Biochemist: What surface does this nanobody cover on its target, a formate dehydrogenase from Gammaproteobacteria?

The target sequence is: MSDDRLKYVVDMANQIALNLLHGKEQQQCVTEISHHINRFWAPSMRAQLAEAANNDNYQLEGMVILALREIKITAEN

The starting nanobody is: QLQLVESGGGLVQAGGSMRLSCAASRNIVNYNMGWHRQAPGKQRELVAKIAIVGTTYADSVKGRFTISRDNTKNTVYLQMNSLKVEDTAVYYCAASDKVTGETYWGQGTQVTVSS

Backbone model:
Amino acid sequence: MSDDRLKYVVDMANQIALNLLHGKEQQQCVTEISHHINRFWAPSMRAQLAEAANNDNYQLEGMVILALREIKITAEN
Amino acid sequence: QLQLVESGGGLVQAGGSMRLSCAASRNIVNYNMGWHRQAPGKQRELVAKIAIVGTTYADSVKGRFTISRDNTKNTVYLQMNSLKVEDTAVYYCAASDKVTGETYWGQGTQVTVSS
Repeated sequence: MSDDRLKYVVDMANQIALNLLHGKEQQQCVTEISHHINRFWAPSMRAQLAEAANNDNYQLEGMVILALREIKITAEN
Repeated sequence: QLQLVESGGGLVQAGGSMRLSCAASRNIVNYNMGWHRQAPGKQRELVAKIAIVGTTYADSVKGRFTISRDNTKNTVYLQMNSLKVEDTAVYYCAASDKVTGETYWGQGTQVTVSS
């Protein structure tokens, strides 16, 4: 049974990464992704992205994977 | 193609400690890495997973085992403390590529805990 709950946050994160690729260096894009998510995503959405990152059924853009190192993810949010 | 080679297994007395290593043939930054084990006559079970973000442990090993990774050495470790006879199994390293979804397994290393 697929878990569609996580698909929304996965699609949003991947779309952010795809929208940033034109003409930018990789680390700049990574920082913009992490900054956007830390600033504008609700704590529950950030936790769902972390849950998806741990779930082998979801795939993430390479820049999203790199950005996850800089995203504030906590078990209580 | 990712290759995984486990090492560090062997014979240890109950209550003892052992560290397993899993060397990967290339960069593992994009992989969820894990340790599984299979005792004779039993199904293979997850022991510990170290994901892109966070770790997961089987209830039977919580507080005793610690998974870690060193991405600069392309290596994952399983520190096993307070070993019990029931921890006896072949331990397998596994990798799941978060970009492609592909999964890779090592050949396994035997851990035997004697009382």

Structural biologist: It covers parts of two helices and the loop connecting them. Every structure and binding outcome here is predicted, with no measurement behind it. Residues are numbered sequentially along each chain, rather than by an antibody scheme. Each candidate is compared with the parent, the best design so far.

Biochemist: What does K49V do in CDR2?

Structural biologist: Predicted binding is reduced. The binder's Lys49 forms a salt bridge with target Asp56 and a hydrogen bond to the backbone of target Asn54. Valine has neither the charge nor the reach for these, and the candidate cannot be placed confidently on the target.

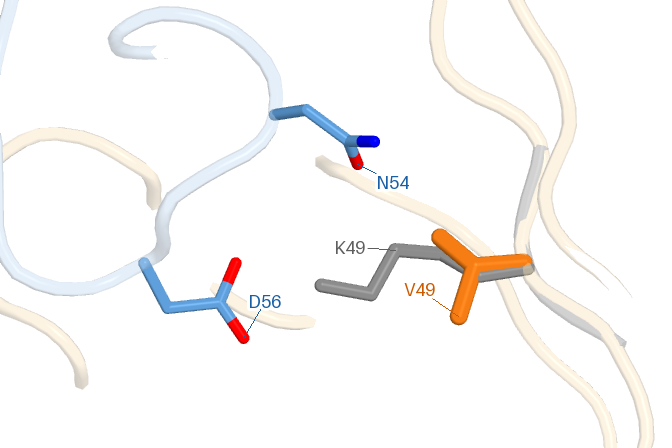
K49V overlaid on the parent's pose, with the old side chain gray, the new one orange, and target Asn54 and Asp56 blue. The close-ups each come from a single predicted structure, whose polar contacts are dashed; only those that persist from model to model count as bonds in the text.

Biochemist: And G101T, in CDR3?

Structural biologist: It is predicted to bind worse. Gly101 only grazes target Gln59, and with threonine the binding arrangement is uncertain. That faint contact explains little, though the loop may need glycine's flexibility.

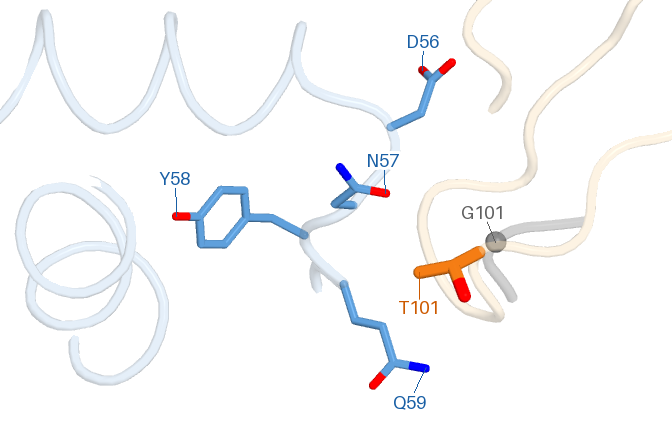
G101T beside target Asp56, Asn57, Tyr58 and Gln59.

Biochemist: What about V99Y in the same loop?

Structural biologist: That reduces predicted binding. Val99 lies lightly against target Gln59, Leu60, Gly62 and Ile65, whereas tyrosine yields no reliable complex. There may be too little room for an aromatic ring.

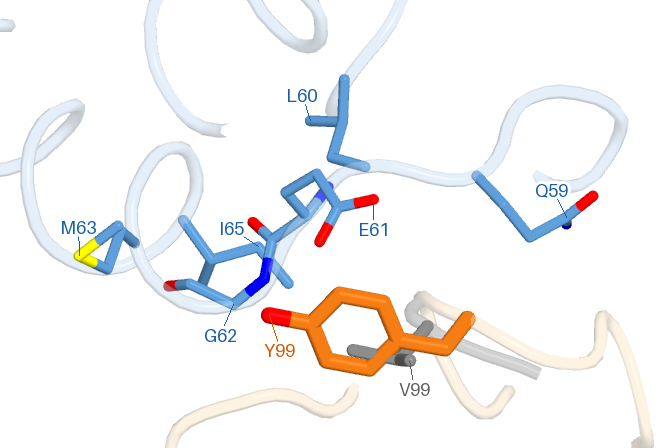
V99Y overlaid on the parent's pose, with target Gln59 through Met63 and Ile65.

Biochemist: How does N32Q fare in CDR1?

Structural biologist: The candidate is predicted to bind worse. Asn32 hydrogen-bonds to the target's Ala53 backbone and to its Asp56. Glutamine keeps the amide but gives no dependable placement, so its extra methylene probably carries that group out of register.

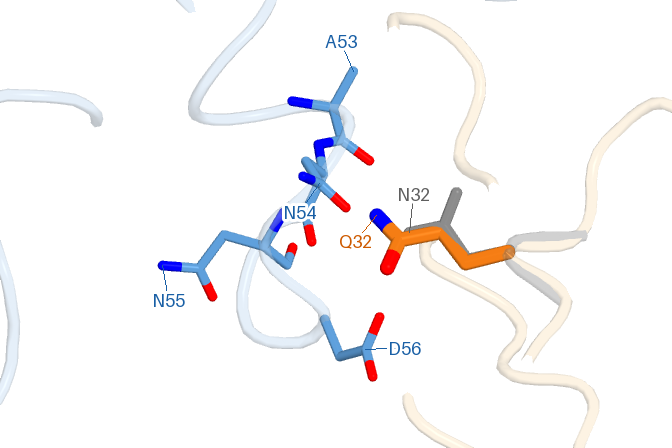
N32Q overlaid on the parent's pose, with target Ala53 through Asp56.

Biochemist: What happens with K98N in CDR3?

Structural biologist: Predicted binding is reduced. Lys98 hydrogen-bonds to the target backbone at Ala52, Ala53, Asn55 and Tyr58, rests against target Ala53 and Ile65, and pairs its own backbone with that of target Leu60. An ammonium group suits the carbonyls exposed where a helix ends. Asparagine is shorter and neutral, which may be why no convincing complex emerges.

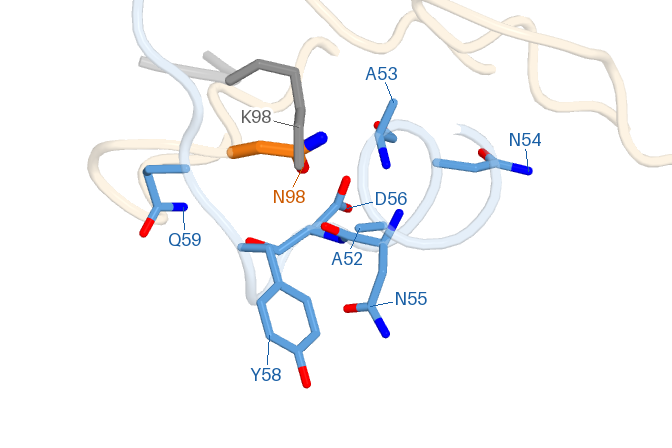
K98N overlaid on the parent's pose, with target Ala52 through Asp56, Tyr58 and Gln59.

Biochemist: And K49N?

Structural biologist: It is predicted to bind worse, with no trustworthy pose. Asparagine can donate hydrogen bonds but cannot replace the salt bridge to target Asp56. Taken with valine, this suggests the position needs length or charge, beyond simple polarity.

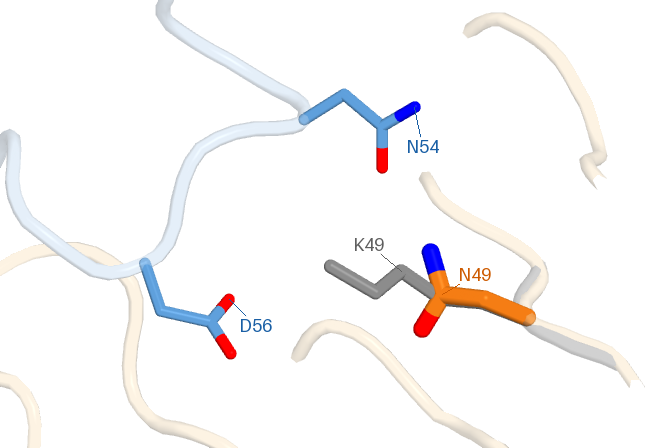
K49N overlaid on the parent's pose, with target Asn54 and Asp56.

Biochemist: What does V29L do in CDR1?

Structural biologist: Predicted binding is essentially unchanged. Val29 brushes target Ile65, Leu66 and Arg69. Leucine leans on that arginine and adds a backbone hydrogen bond to it, but the new contacts bring no clear benefit. The starting design remains the parent.

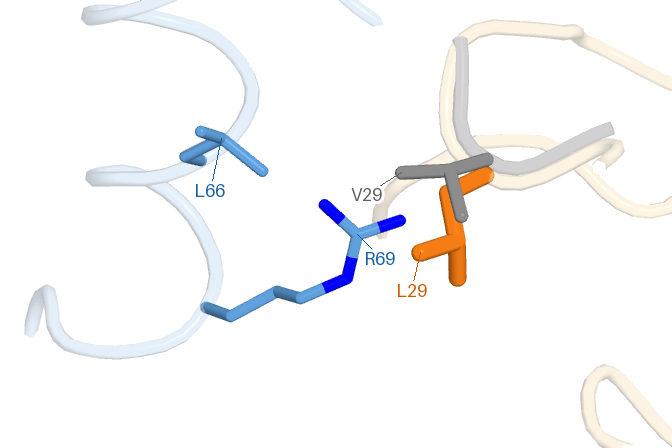
V29L beside target Leu66 and Arg69.

Biochemist: And next door, N30Y?

Structural biologist: Predicted binding is greatly improved, and this becomes the parent. Asn30 rests only on target Ile65, while tyrosine spreads across Gly62, Ile65 and Leu66 of that helix. Glycine leaves an opening beside two hydrophobic side chains, a plausible seat for a flat ring. The binder's Ser96 also gains contact with target Asp56.

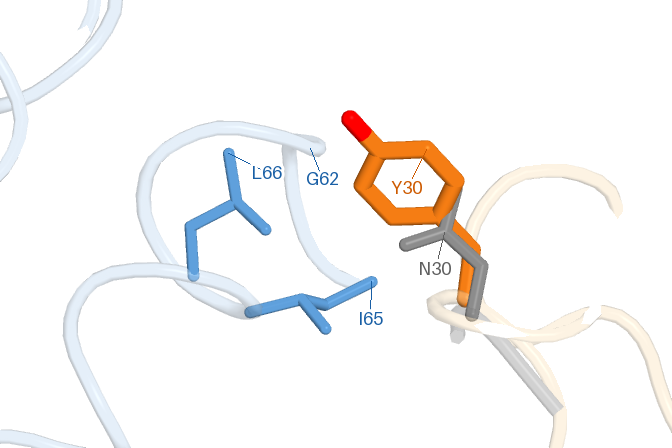
N30Y beside target Gly62, Ile65 and Leu66.

Biochemist: With Tyr30 in place, what does G54A do in CDR2?

Structural biologist: It is predicted to bind much worse. The binder's Gly54 scarcely meets the target's Asn54, yet adding a methyl leaves the complex unresolved. The CDR2 turn may need a backbone shape that favors glycine.

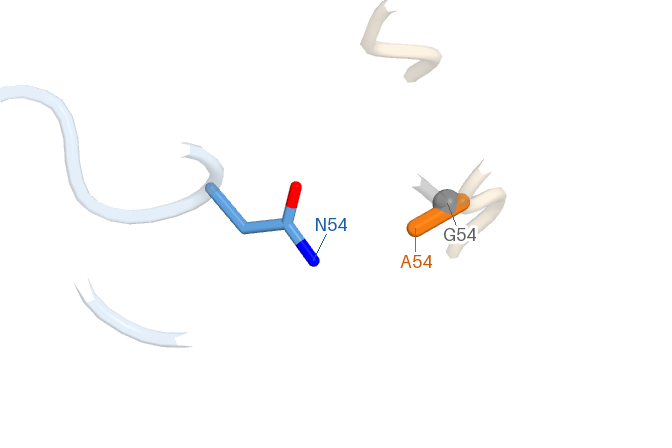
G54A overlaid on the parent's pose, with target Asn54.

Biochemist: How about G54K?

Structural biologist: Predicted binding is sharply reduced, and the nanobody finds no settled position. Since both a small side chain and a long charged one fare badly, the likely cause is losing glycine's flexibility or compactness.

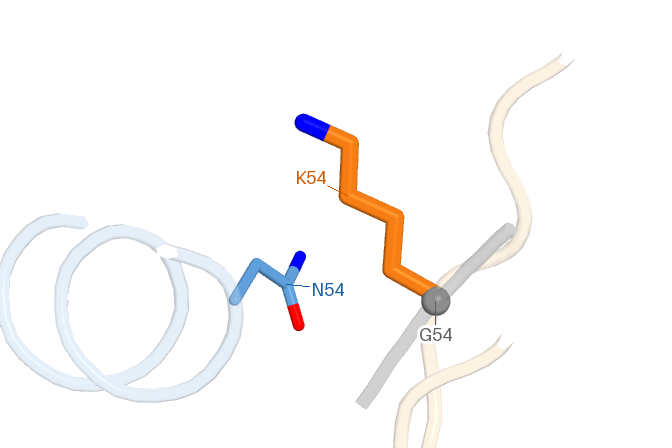
G54K overlaid on the parent's pose, with target Asn54.

Biochemist: What comes of G101R?

Structural biologist: This candidate is predicted to bind worse. Where glycine hardly reaches the target, arginine lies along its Asn57, Tyr58 and Gln59 and hydrogen-bonds to the Asn57 backbone. Binder Lys98 gains packing against target Leu60, and binder Val99 a backbone hydrogen bond to target Gln59. These gains don't explain the result; as with threonine, giving up glycine may be the cost.

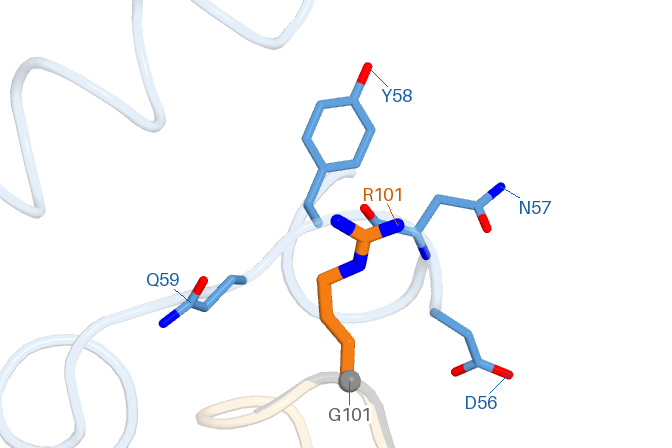
G101R beside target Asp56, Asn57, Tyr58 and Gln59.

Biochemist: And K98L?

Structural biologist: Predicted binding is greatly reduced, with no credible docking. Leucine offers hydrocarbon, like lysine's stem, but its side chain cannot hydrogen-bond to the target backbone. Hydrophobic contact alone appears insufficient here.

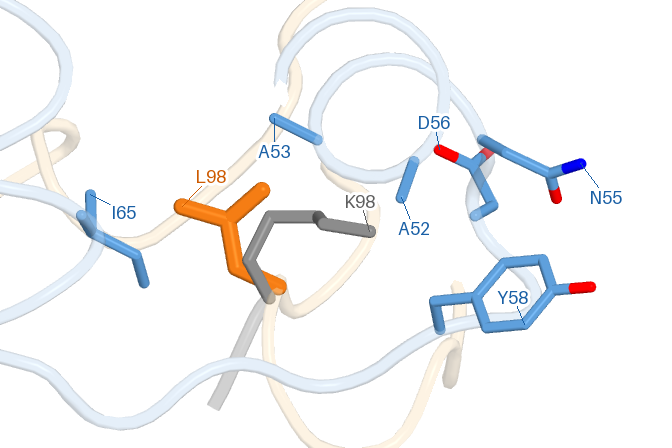
K98L overlaid on the parent's pose, with target Ala52, Ala53, Asn55, Asp56, Tyr58 and Ile65.

Biochemist: What does Y30F do?

Structural biologist: It is predicted to bind far worse. Phenylalanine keeps the ring that covers target Gly62, Ile65 and Leu66, yet the pose becomes uncertain. That points to the hydroxyl, but Tyr30 shows no hydrogen bond to the target, so the contacts leave this unexplained.

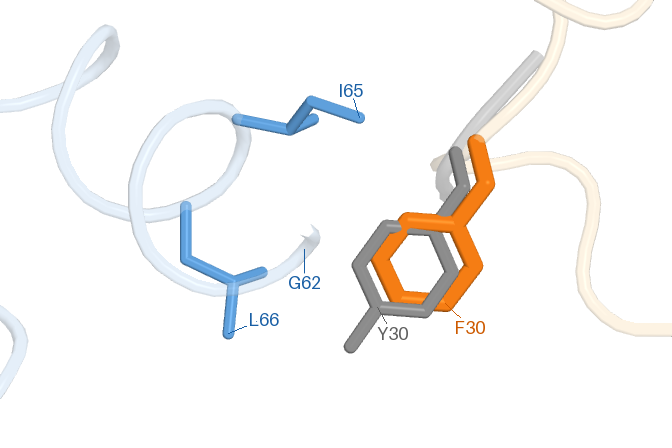
Y30F overlaid on the parent's pose, with target Gly62, Ile65 and Leu66.

Biochemist: How does A51L fare in CDR2?

Structural biologist: Predicted binding is reduced. Both side chains sit against target Asn54, but with leucine, binder Asn32 loses its hydrogen bond to target Asp56, and binder Lys49 loses its bond to the target's Asn54 backbone. Binder Ser96 trades packing for a hydrogen bond with that aspartate. The added bulk seems to disturb the neighboring polar network.

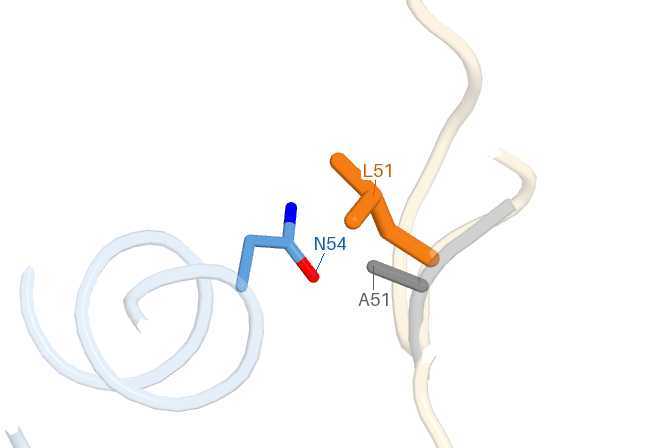
A51L beside target Asn54.

Biochemist: What about K98D?

Structural biologist: That substitution is predicted to bind much worse and gives no reliable complex. Aspartate would bring a negative charge toward the target carbonyls that accept lysine's hydrogen bonds. Together with asparagine and leucine, it suggests a need for a long, positive donor.

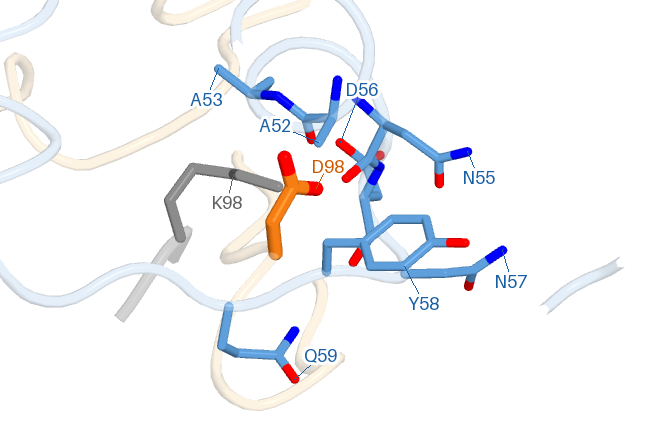
K98D overlaid on the parent's pose, with target Ala52, Ala53 and Asn55 through Gln59.

Biochemist: And V53L in CDR2?

Structural biologist: Predicted binding is improved, so Leu53 joins Tyr30 in the parent. Like valine in the preceding parent, leucine contacts target Ala50 and Leu68 and makes a backbone hydrogen bond to target Asn54. With the same partners, the longer side chain may simply fill this hydrophobic patch more fully.

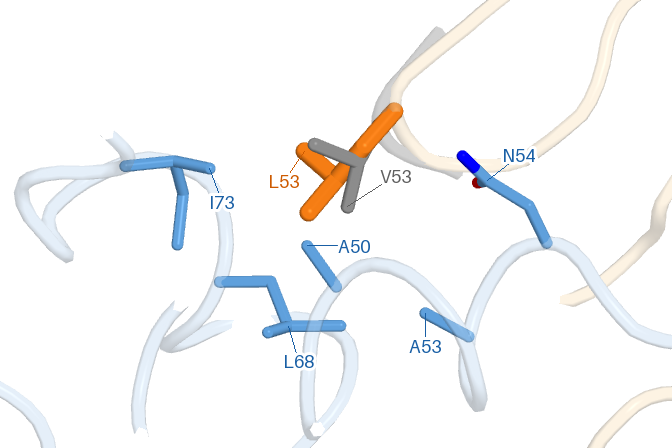
V53L beside target Ala50, Ala53, Asn54, Leu68 and Ile73.

Biochemist: What happens with Y30V?

Structural biologist: Predicted binding is greatly reduced. Valine keeps target Ile65 but loses Gly62 and Leu66, and a new backbone hydrogen bond from binder Ile52 to target Asn54 does not compensate. Like asparagine, valine seems too small to span the patch, although phenylalanine shows that size alone is not enough.

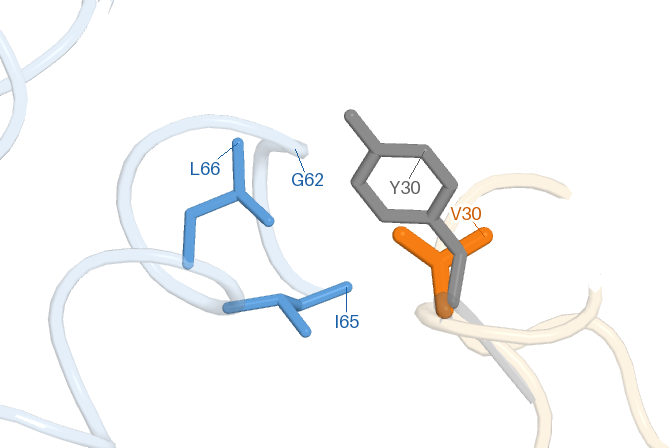
Y30V beside target Gly62, Ile65 and Leu66.

Biochemist: How about L53Q?

Structural biologist: It is predicted to bind far worse. Leucine's contacts with target Ala50, Leu68 and Asn54 disappear, and glutamine finds no consistent partner. A polar amide is probably a poor match for a patch that accommodates valine and leucine.

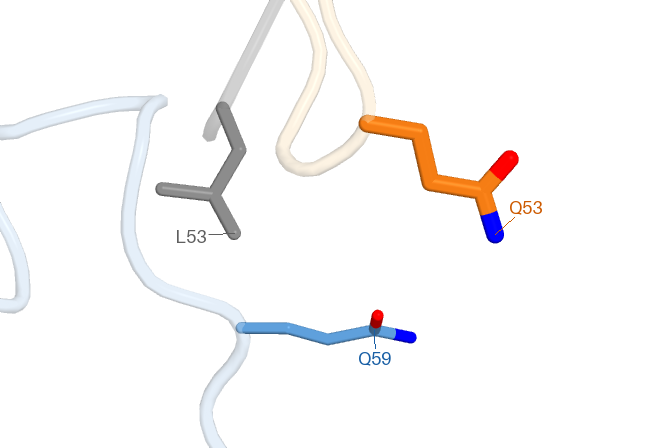
L53Q with the parent overlaid on the candidate's pose, showing target Gln59.

Biochemist: And I52L in CDR2?

Structural biologist: It is predicted to bind better and is carried forward. Both isomers nestle against target Ala53, Ile65 and Leu68, while binder Lys98 loses its contact with target Ile65. Moving the branch point may ease the fit, but the contacts alone don't account for the gain.

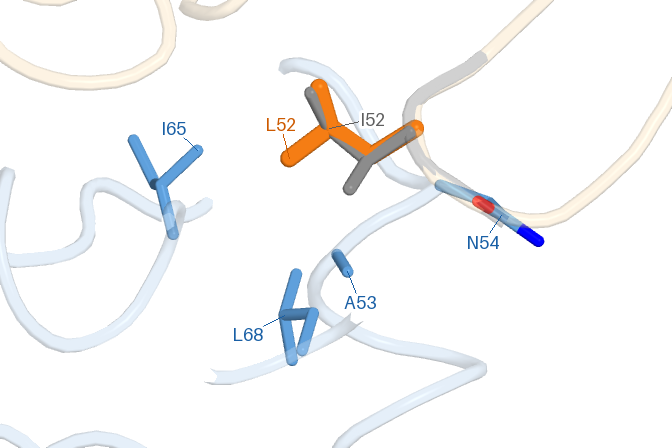
I52L beside target Ala53, Asn54, Ile65 and Leu68.

Biochemist: Which design comes out best overall?

Structural biologist: N30Y+I52L+V53L, which has a confidently modelled interface and is predicted to bind far better than the starting nanobody.

Its sequence is: QLQLVESGGGLVQAGGSMRLSCAASRNIVYYNMGWHRQAPGKQRELVAKIALLGTTYADSVKGRFTISRDNTKNTVYLQMNSLKVEDTAVYYCAASDKVTGETYWGQGTQVTVSS

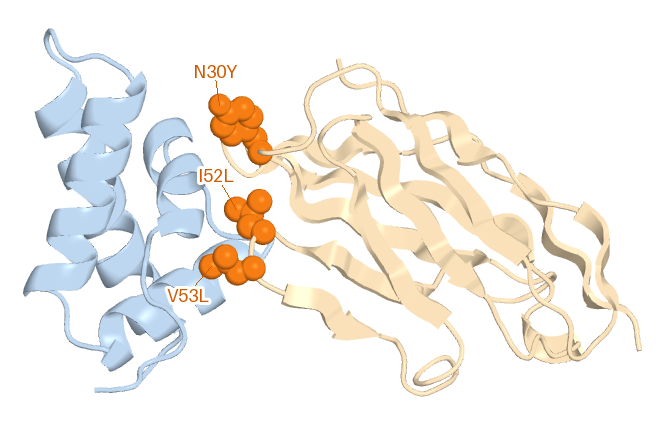
The whole final complex, with the target pale blue, the binder pale orange and the side chains of N30Y+I52L+V53L as orange spheres.

Biochemist: So what does this target want from a binder?

Structural biologist: The predictions favor hydrophobic packing on its helices and precise polar contacts around the connecting loop. On the helices, that means tyrosine specifically at binder position 30, over target Gly62, Ile65 and Leu66, and leucines at binder positions 52 and 53, against target Ala50, Ala53, Ile65 and Leu68. Around the loop, they favor the binder's Lys98 reaching the target backbone, with its Lys49 and Asn32 engaging target Asp56 and its Ser96 alongside.

They also favor keeping the binder small at Ala51, Gly54 and Gly101. The changes to avoid are replacing either lysine with a shorter neutral residue, an acid at 98, a longer amide at 32, a polar side chain at 53 and a bulky ring at 99. Extra contacts alone, as with leucine at 29 or arginine at 101, are no guarantee of better predicted binding.